# Editing a nanobody against ribosomal protein uL18

A phenylalanine projecting from a short helix marked the site on uL18, a protein of the bacterial large ribosomal subunit. Beside it lay a β-sheet and loops rich in polar groups. All structures here were modeled, and every verdict on binding was a prediction drawn from them rather than a measurement.

Target sequence: MSKTAQKSVLRERRKKRIRKKIGGGTSERPRLSVFRSDMHVYAQVIDDLNGVTLASVSSFERGNHRRANVEVCQELGKTLAERCKAKNIGAVVFDKNGFAYHGRVKALADGARDGGLQF

Starting nanobody: QLQLVESGGGLVQPGGSLRLSCEASGFTFGRSLDGWYRQAPGKQRELVAYIFFYGSTYYADSVKGRFTISRDNAKNTVYLQMNSLRPEDTAIYYCAKVVFYSGRDGDDYWGKGTPVTVSS

The two are predicted to dock like this:
Amino acid sequence: MSKTAQKSVLRERRKKRIRKKIGGGTSERPRLSVFRSDMHVYAQVIDDLNGVTLASVSSFERGNHRRANVEVCQELGKTLAERCKAKNIGAVVFDKNGFAYHGRVKALADGARDGGLQF
Amino acid sequence: QLQLVESGGGLVQPGGSLRLSCEASGFTFGRSLDGWYRQAPGKQRELVAYIFFYGSTYYADSVKGRFTISRDNAKNTVYLQMNSLRPEDTAIYYCAKVVFYSGRDGDDYWGKGTPVTVSS
Repeated sequence: MSKTAQKSVLRERRKKRIRKKIGGGTSERPRLSVFRSDMHVYAQVIDDLNGVTLASVSSFERGNHRRANVEVCQELGKTLAERCKAKNIGAVVFDKNGFAYHGRVKALADGARDGGLQF
Repeated sequence: QLQLVESGGGLVQPGGSLRLSCEASGFTFGRSLDGWYRQAPGKQRELVAYIFFYGSTYYADSVKGRFTISRDNAKNTVYLQMNSLRPEDTAIYYCAKVVFYSGRDGDDYWGKGTPVTVSS
């Protein structure tokens, strides 16, 4: 195996180990992490390797007196995609953090895809 | 049980500065979003700023460039530095915390509020 091919293989193995250990996000393909509470939904786009959030969105931005619904979450997803585009982020790894993929979580993901994020 | 206690409010002249503190007493396990809301008399409570676990921040347009949210994890305290205060900033300021959990809804916590009055 050539020196260049060996170096490439070792680099890919390191990336896979780090993803498993930390949550899988890198600067090139950060992790779209979604959480929710009864009233709100939150999403972060995280570079887990460097420990930074590159973009985020929260239904707190709309105020706290109304429960975030599917429509709000879809709008938040589109907003998140816009914020990602401003930082040259086009592709992410989706992490629903153990939530079922429906309702508000699905709506946020759908909005982000509609806004151009690939995952 | 987690409790949030705000402090640092008061009376200040226009153009002045205040630093609000929100100290969490009690235990939380996990990562959180922390924020500040305010409510002027007769108005709806509105978001001022929030800060995510890794430090990403958001500010309402009305406070951008004047207010700064920060967090000291060692002291379990979130701050709001308010500069160039205007009469329109007069409100009761509330801190809020959401603690995230895998697979279930997070817990929302609110402080009791600290009043800020900006007037000459």

Residues are numbered sequentially along each chain, not by an antibody scheme. Initially, binder Leu33, Tyr37, Leu47 and Val98 surrounded that phenylalanine, target Phe60. The binder's CDR2 loop lay across the sheet, and CDR3 reached target Arg36 and Asn97. Each step edited the parent sequence, meaning the best binder so far, and was compared with it.

## 1. Ser102Val

Ser102Val was predicted to bind about as strongly as the parent sequence. The CDR3 serine had hydrogen-bonded to the backbone of target Asn97, whereas valine only grazed that area, suggesting a dispensable bond. The edit was not kept.

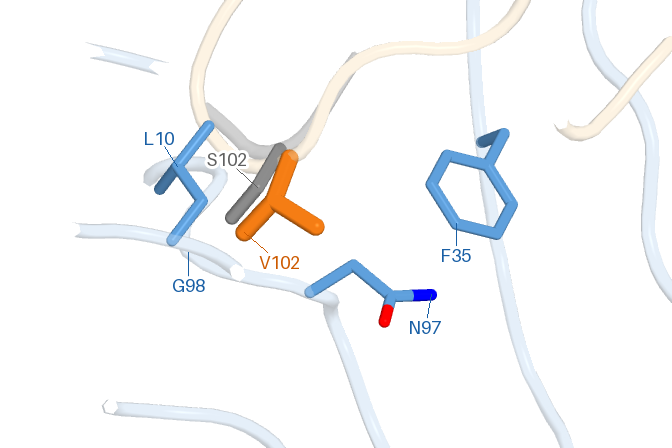
Ser102Val near target Phe35, Asn97 and Gly98, with the old binder laid onto the new pose, the old side chain gray, the new orange and target residues blue. Throughout, dashed lines are the polar contacts of just the one model drawn; the description keeps to bonds found in a majority of the models.

## 2. Tyr54Phe

Tyr54Phe appeared neutral for predicted binding. In CDR2, tyrosine had rested against target Ile46, Gly51, Val52 and Thr53. Phenylalanine retained only Ile46, which may therefore have been the contact that mattered. Tyrosine stayed.

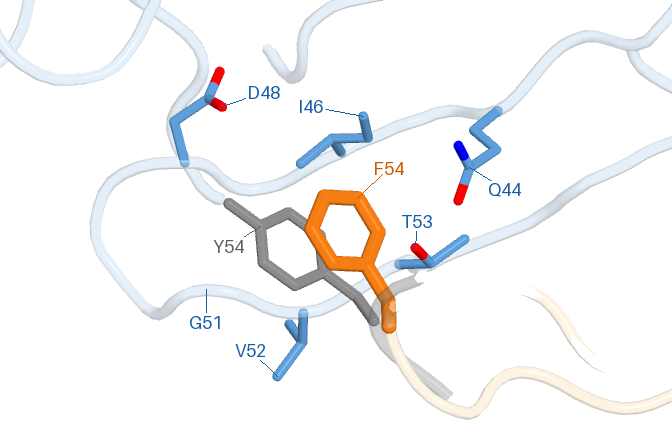
Tyr54Phe beside target Ile46, Gly51, Val52 and Thr53.

## 3. Ser102Lys, Arg104Gly and Asp108Gly

With Ser102Lys, Arg104Gly and Asp108Gly on the binder, predicted binding fell sharply. Binder Ser102 and Asp108 had hydrogen-bonded to target Asn97 and Ser37, respectively, while binder Arg104 made only glancing contact. The variant could not be placed reliably and was discarded. The glycines may have loosened CDR3, but no edit could be singled out.

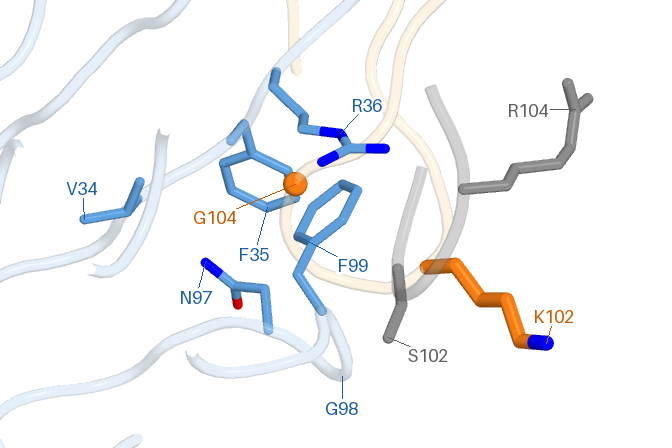
Arg104Gly and Ser102Lys near target Phe35, Arg36, Asn97 and Phe99, with the variant laid onto the earlier pose.

## 4. Asp105Leu

Under Asp105Leu, modeled binding was far worse. The CDR3 aspartate had formed a salt bridge with target Arg36 and touched Ser37, despite the like charge of nearby target Asp38. Leucine gave no dependable pose and was rejected. This polar loop probably favored a carboxylate over a hydrocarbon side chain.

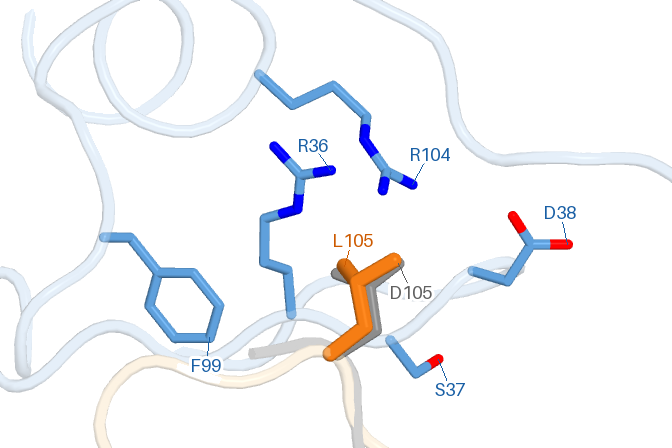
Asp105Leu beside target Arg36, Ser37 and Asp38.

## 5. Arg104Asn

Arg104Asn was computed to bind about as well as the parent sequence. Arginine had skimmed target Arg36 and Phe99, whereas asparagine nestled in and hydrogen-bonded to target Ser33, Asn97 and the backbones of Val34 and Arg36. Binder Ser56 and Ser102 lost their hydrogen bonds, possibly offsetting those gains. The edit was not adopted.

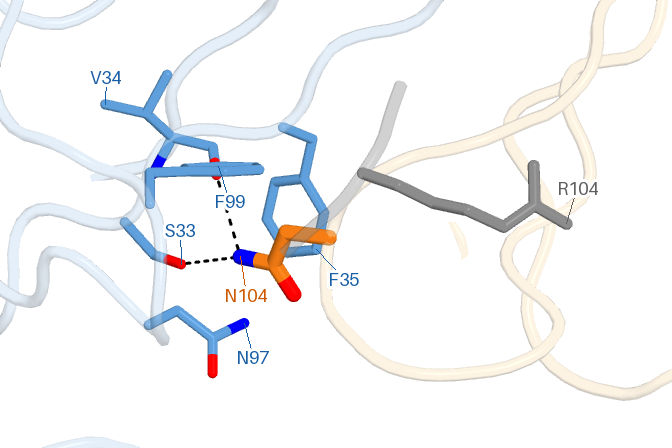
Arg104Asn among target Ser33, Val34, Phe35, Asn97 and Phe99, with the old binder laid onto the new pose.

## 6. Asp108Glu

Asp108Glu amounted to a gain in predicted binding. Glutamate preserved this CDR3 position's hydrogen bond to target Ser37, packed against that serine and added a bond to target Tyr42. Its extra methylene plausibly gave the same charge a better reach. The edit entered the parent sequence.

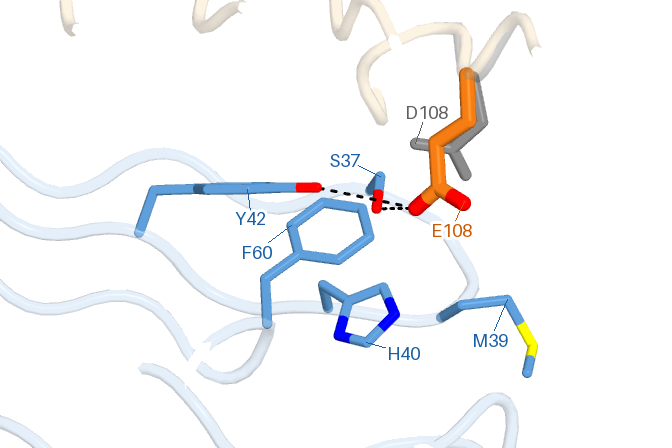
Asp108Glu near target Ser37, His40 and Tyr42.

## 7. Phe52Tyr, Phe53Tyr and Tyr58His

Together, Phe52Tyr, Phe53Tyr and Tyr58His raised predicted binding. Binder Tyr52 still lay against target Tyr42, Gln44 and Ser56, and added a hydrogen bond to the backbone of target Val57. Position 53 lost steady contact with target Gln44, while position 58 kept target Glu61 but lost Arg83.

Elsewhere, binder Tyr50 gained a bond to the backbone of target Ser58, and binder Arg31 met target Phe35. The new backbone bonds offered a plausible explanation, although this step could not apportion credit. All three CDR2 edits were carried forward.

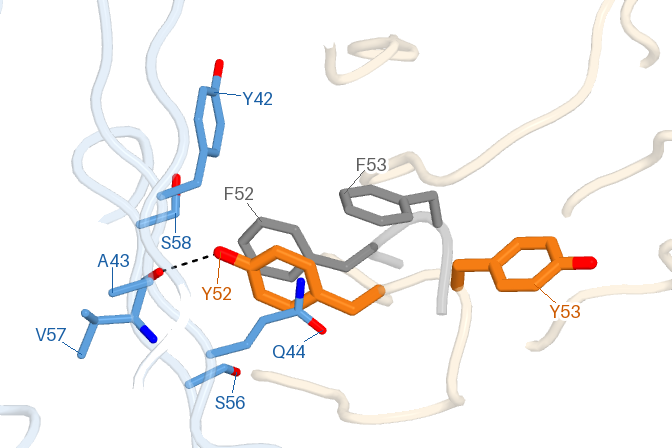
Phe52Tyr and Phe53Tyr near target Tyr42, Gln44, Ser56 and Val57.

## 8. Phe100Met

Under Phe100Met, binding was expected to be worse. Both side chains lay against target Phe35 and Tyr42, so the partners alone did not explain the loss. A rigid ring may have fitted these aromatics better than a flexible chain. Phenylalanine remained in CDR3.

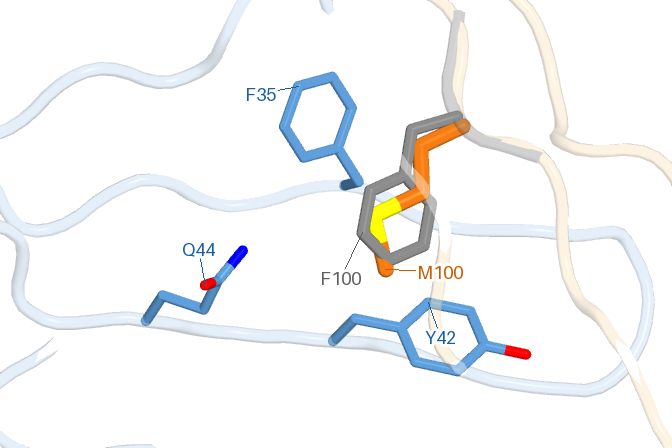
Phe100Met beside target Phe35, Tyr42 and Gln44.

## 9. Tyr52Gln, Tyr54Val and Gly106Phe

The combination of Tyr52Gln, Tyr54Val and Gly106Phe was predicted to bind far more weakly. The tyrosines had covered the target's sheet, and binder Gly106 had shared a main-chain hydrogen bond with target Arg36. No trustworthy pose emerged, and the set was dropped. Lost aromatic packing, crowding at position 106 or both could have been responsible.

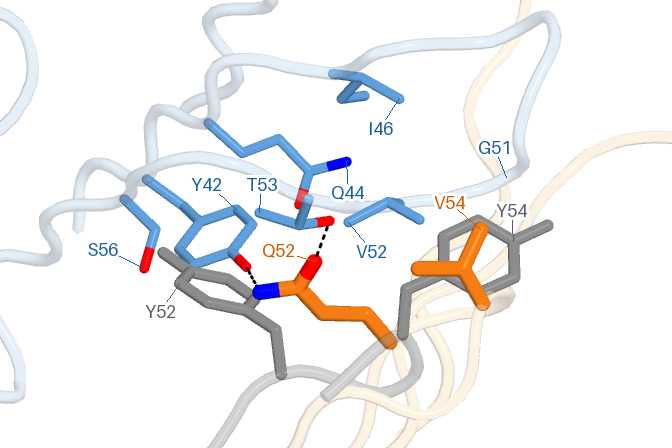
Tyr52Gln and Tyr54Val near target Tyr42, Gln44, Ile46 and Ser56.

## 10. Ser102Pro

Ser102Pro made little difference to modeled binding. By now the serine only brushed target Phe35 and Asn97, and proline did likewise, consistent with a peripheral position. Binder Arg31 lost its contact with target Phe35 at no evident cost. The parent sequence was unchanged.

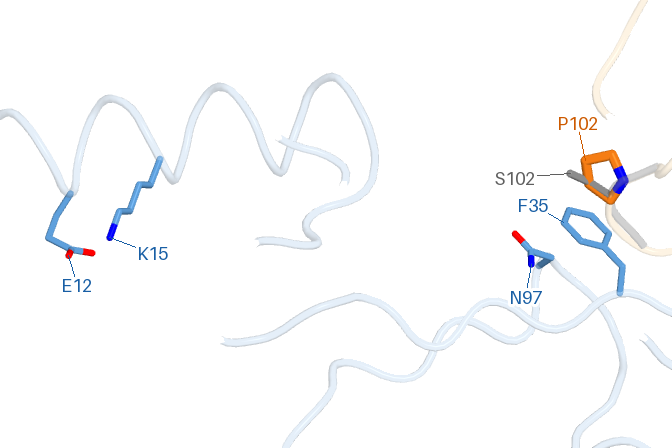
Ser102Pro near target Phe35 and Asn97.

## 11. Tyr54His

With Tyr54His on the binder, predicted binding went down. Histidine retained target Ile46 and Gly51 and bonded to the Gly51 backbone, but lost Val52. Other contacts were gained, while binder Tyr50 lost its bond to target Ser58. Since phenylalanine had been tolerated, the smaller, more polar ring probably suited target Ile46 less well. Tyrosine was retained.

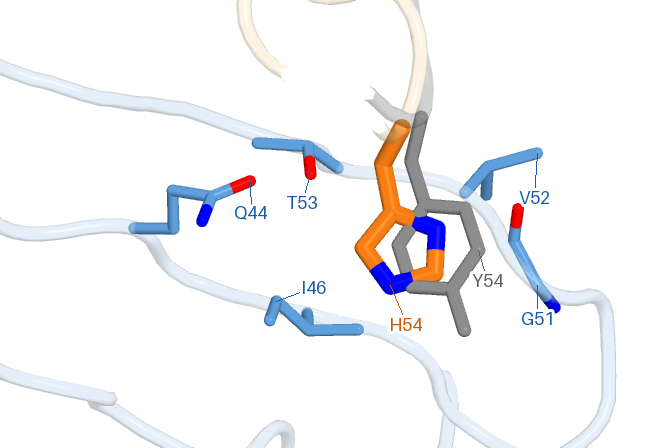
Tyr54His beside target Ile46, Gly51 and Val52.

## 12. Val98Tyr, Ser102Thr and Arg104Lys

Under Val98Tyr, Ser102Thr and Arg104Lys, computed binding was far worse. Valine had touched target Tyr42 and Phe60, but tyrosine kept only Phe60, and binder Glu108 lost its bond to target Ser37. Positions 102 and 104 stayed in marginal contact. Excess bulk at position 98 was a likely cause, though it was not tested alone. None of the edits was kept.

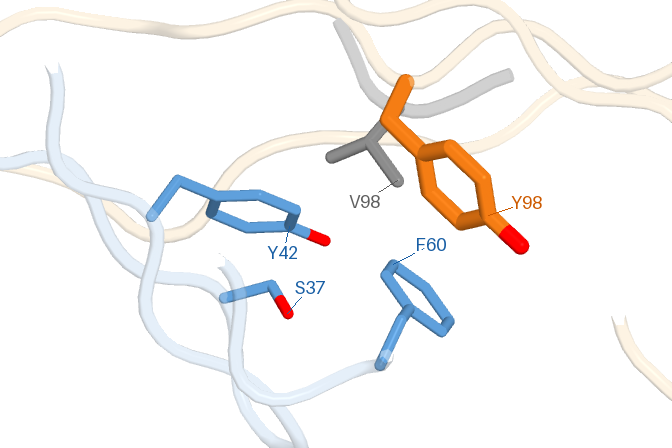
Val98Tyr near target Ser37, Tyr42 and Phe60.

## 13. Arg31Lys

Arg31Lys was predicted to bind about as strongly as the parent sequence. Lysine gave up this CDR1 position's packing against target Phe35 and still placed a positive charge near the target's own Arg31, so any repulsion presumably persisted. Arginine stayed.

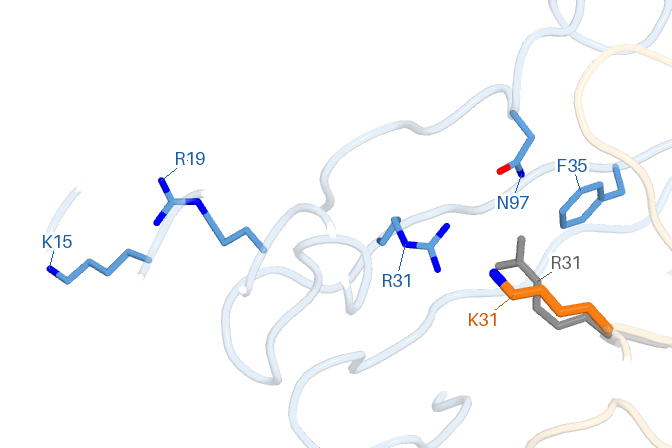
Binder Arg31Lys near target Arg31 and Phe35.

## 14. His58Tyr

His58Tyr, a reversion, registered as a gain for predicted binding. Histidine had touched only target Glu61, whereas tyrosine also reached target Arg83, suggesting that the longer side chain better spanned these helical residues. Binder Arg31 also no longer sat close to target Arg31. The edit joined the parent sequence.

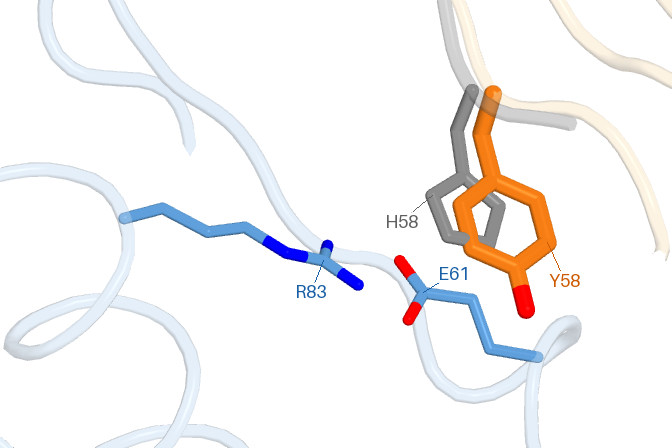
His58Tyr beside target Glu61 and Arg83.

## 15. Tyr52Phe

With the reversion Tyr52Phe, predicted binding dropped steeply. The ring still lay against target Tyr42, Gln44 and Ser56, but the hydrogen bond to the Val57 backbone vanished. Binder Tyr54 also lost target Thr53, and a new bond from binder Tyr53 to target Gln44 did not compensate. This single edit isolated the hydroxyl, which probably anchored CDR2 to the strand. Tyr52 was retained.

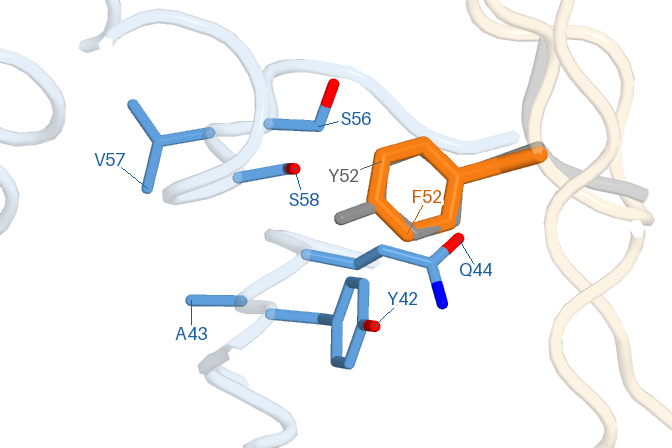
Tyr52Phe near target Tyr42, Gln44, Ser56 and Val57.

## 16. Tyr101Lys, Gly103Glu and Arg104Tyr

Under Tyr101Lys, Gly103Glu and Arg104Tyr, modeled binding was far worse. Position 103 exchanged its main-chain bond with target Asn97 for a salt bridge to target Arg31. Binder Tyr104 bonded to the backbones of target Arg36 and Asp95, while binder Lys101 found no stable partner.

The pose shifted, separating binder Leu33 from target Phe60 and breaking the bond between binder Tyr50 and target Ser58. The new contacts may have come at the expense of the overall fit, but the edits were not tested separately. All were rejected.

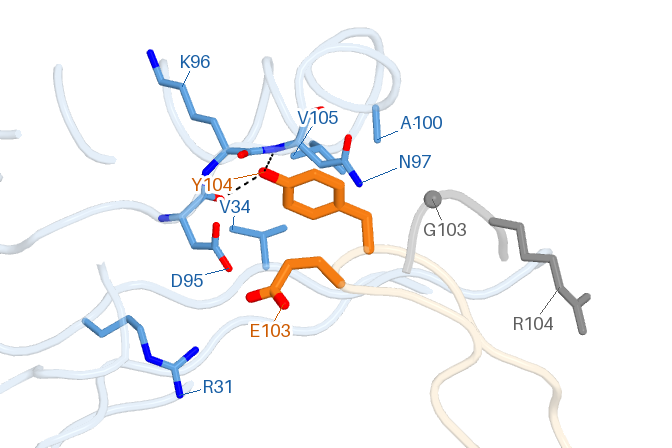
Arg104Tyr and Gly103Glu near target Arg31, Asp95, Asn97, Ala100 and Val105, with the old binder laid onto the new pose.

## The final design

The best design came from step 14 and was predicted to bind far better than the start. It carried Phe52Tyr, Phe53Tyr and Asp108Glu, although the contribution of Phe53Tyr was never isolated.

Final nanobody: QLQLVESGGGLVQPGGSLRLSCEASGFTFGRSLDGWYRQAPGKQRELVAYIYYYGSTYYADSVKGRFTISRDNAKNTVYLQMNSLRPEDTAIYYCAKVVFYSGRDGDEYWGKGTPVTVSS

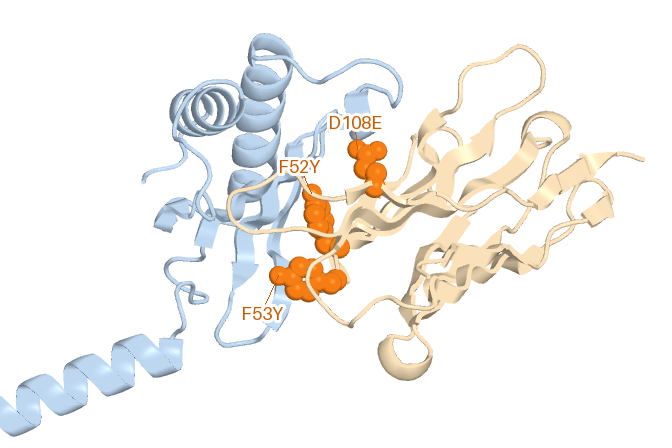
The final complex, with the target pale blue, the binder pale orange and side chains that differ from the start as orange spheres.

## What this target wants from a binder

The predictions favored aromatic side chains across the target's sheet and neighboring helices. Binder position 52 needed tyrosine, apparently for its bond to the backbone of target Val57. Position 54 accepted tyrosine or phenylalanine against target Ile46. Tyrosine outperformed histidine at 58, beside target Glu61 and Arg83, and phenylalanine outperformed methionine at 100, against target Phe35 and Tyr42.

Along the polar loop, the models favored acidic residues: binder Asp105 for target Arg36, and binder Glu108 for target Ser37. The glutamate's bond to target Tyr42 did not persist in the final model. Binder positions 31, 102 and 104 tolerated the single edits tried, without predicted gain.

The predictions argued against removing the hydroxyl at 52, placing histidine at 54 or making position 105 hydrophobic. Less certainly, because the evidence came from combined edits, they discouraged enlarging binder Val98 beside target Phe60 or replacing binder Gly103 and Gly106, whose backbones bonded directly to the target's.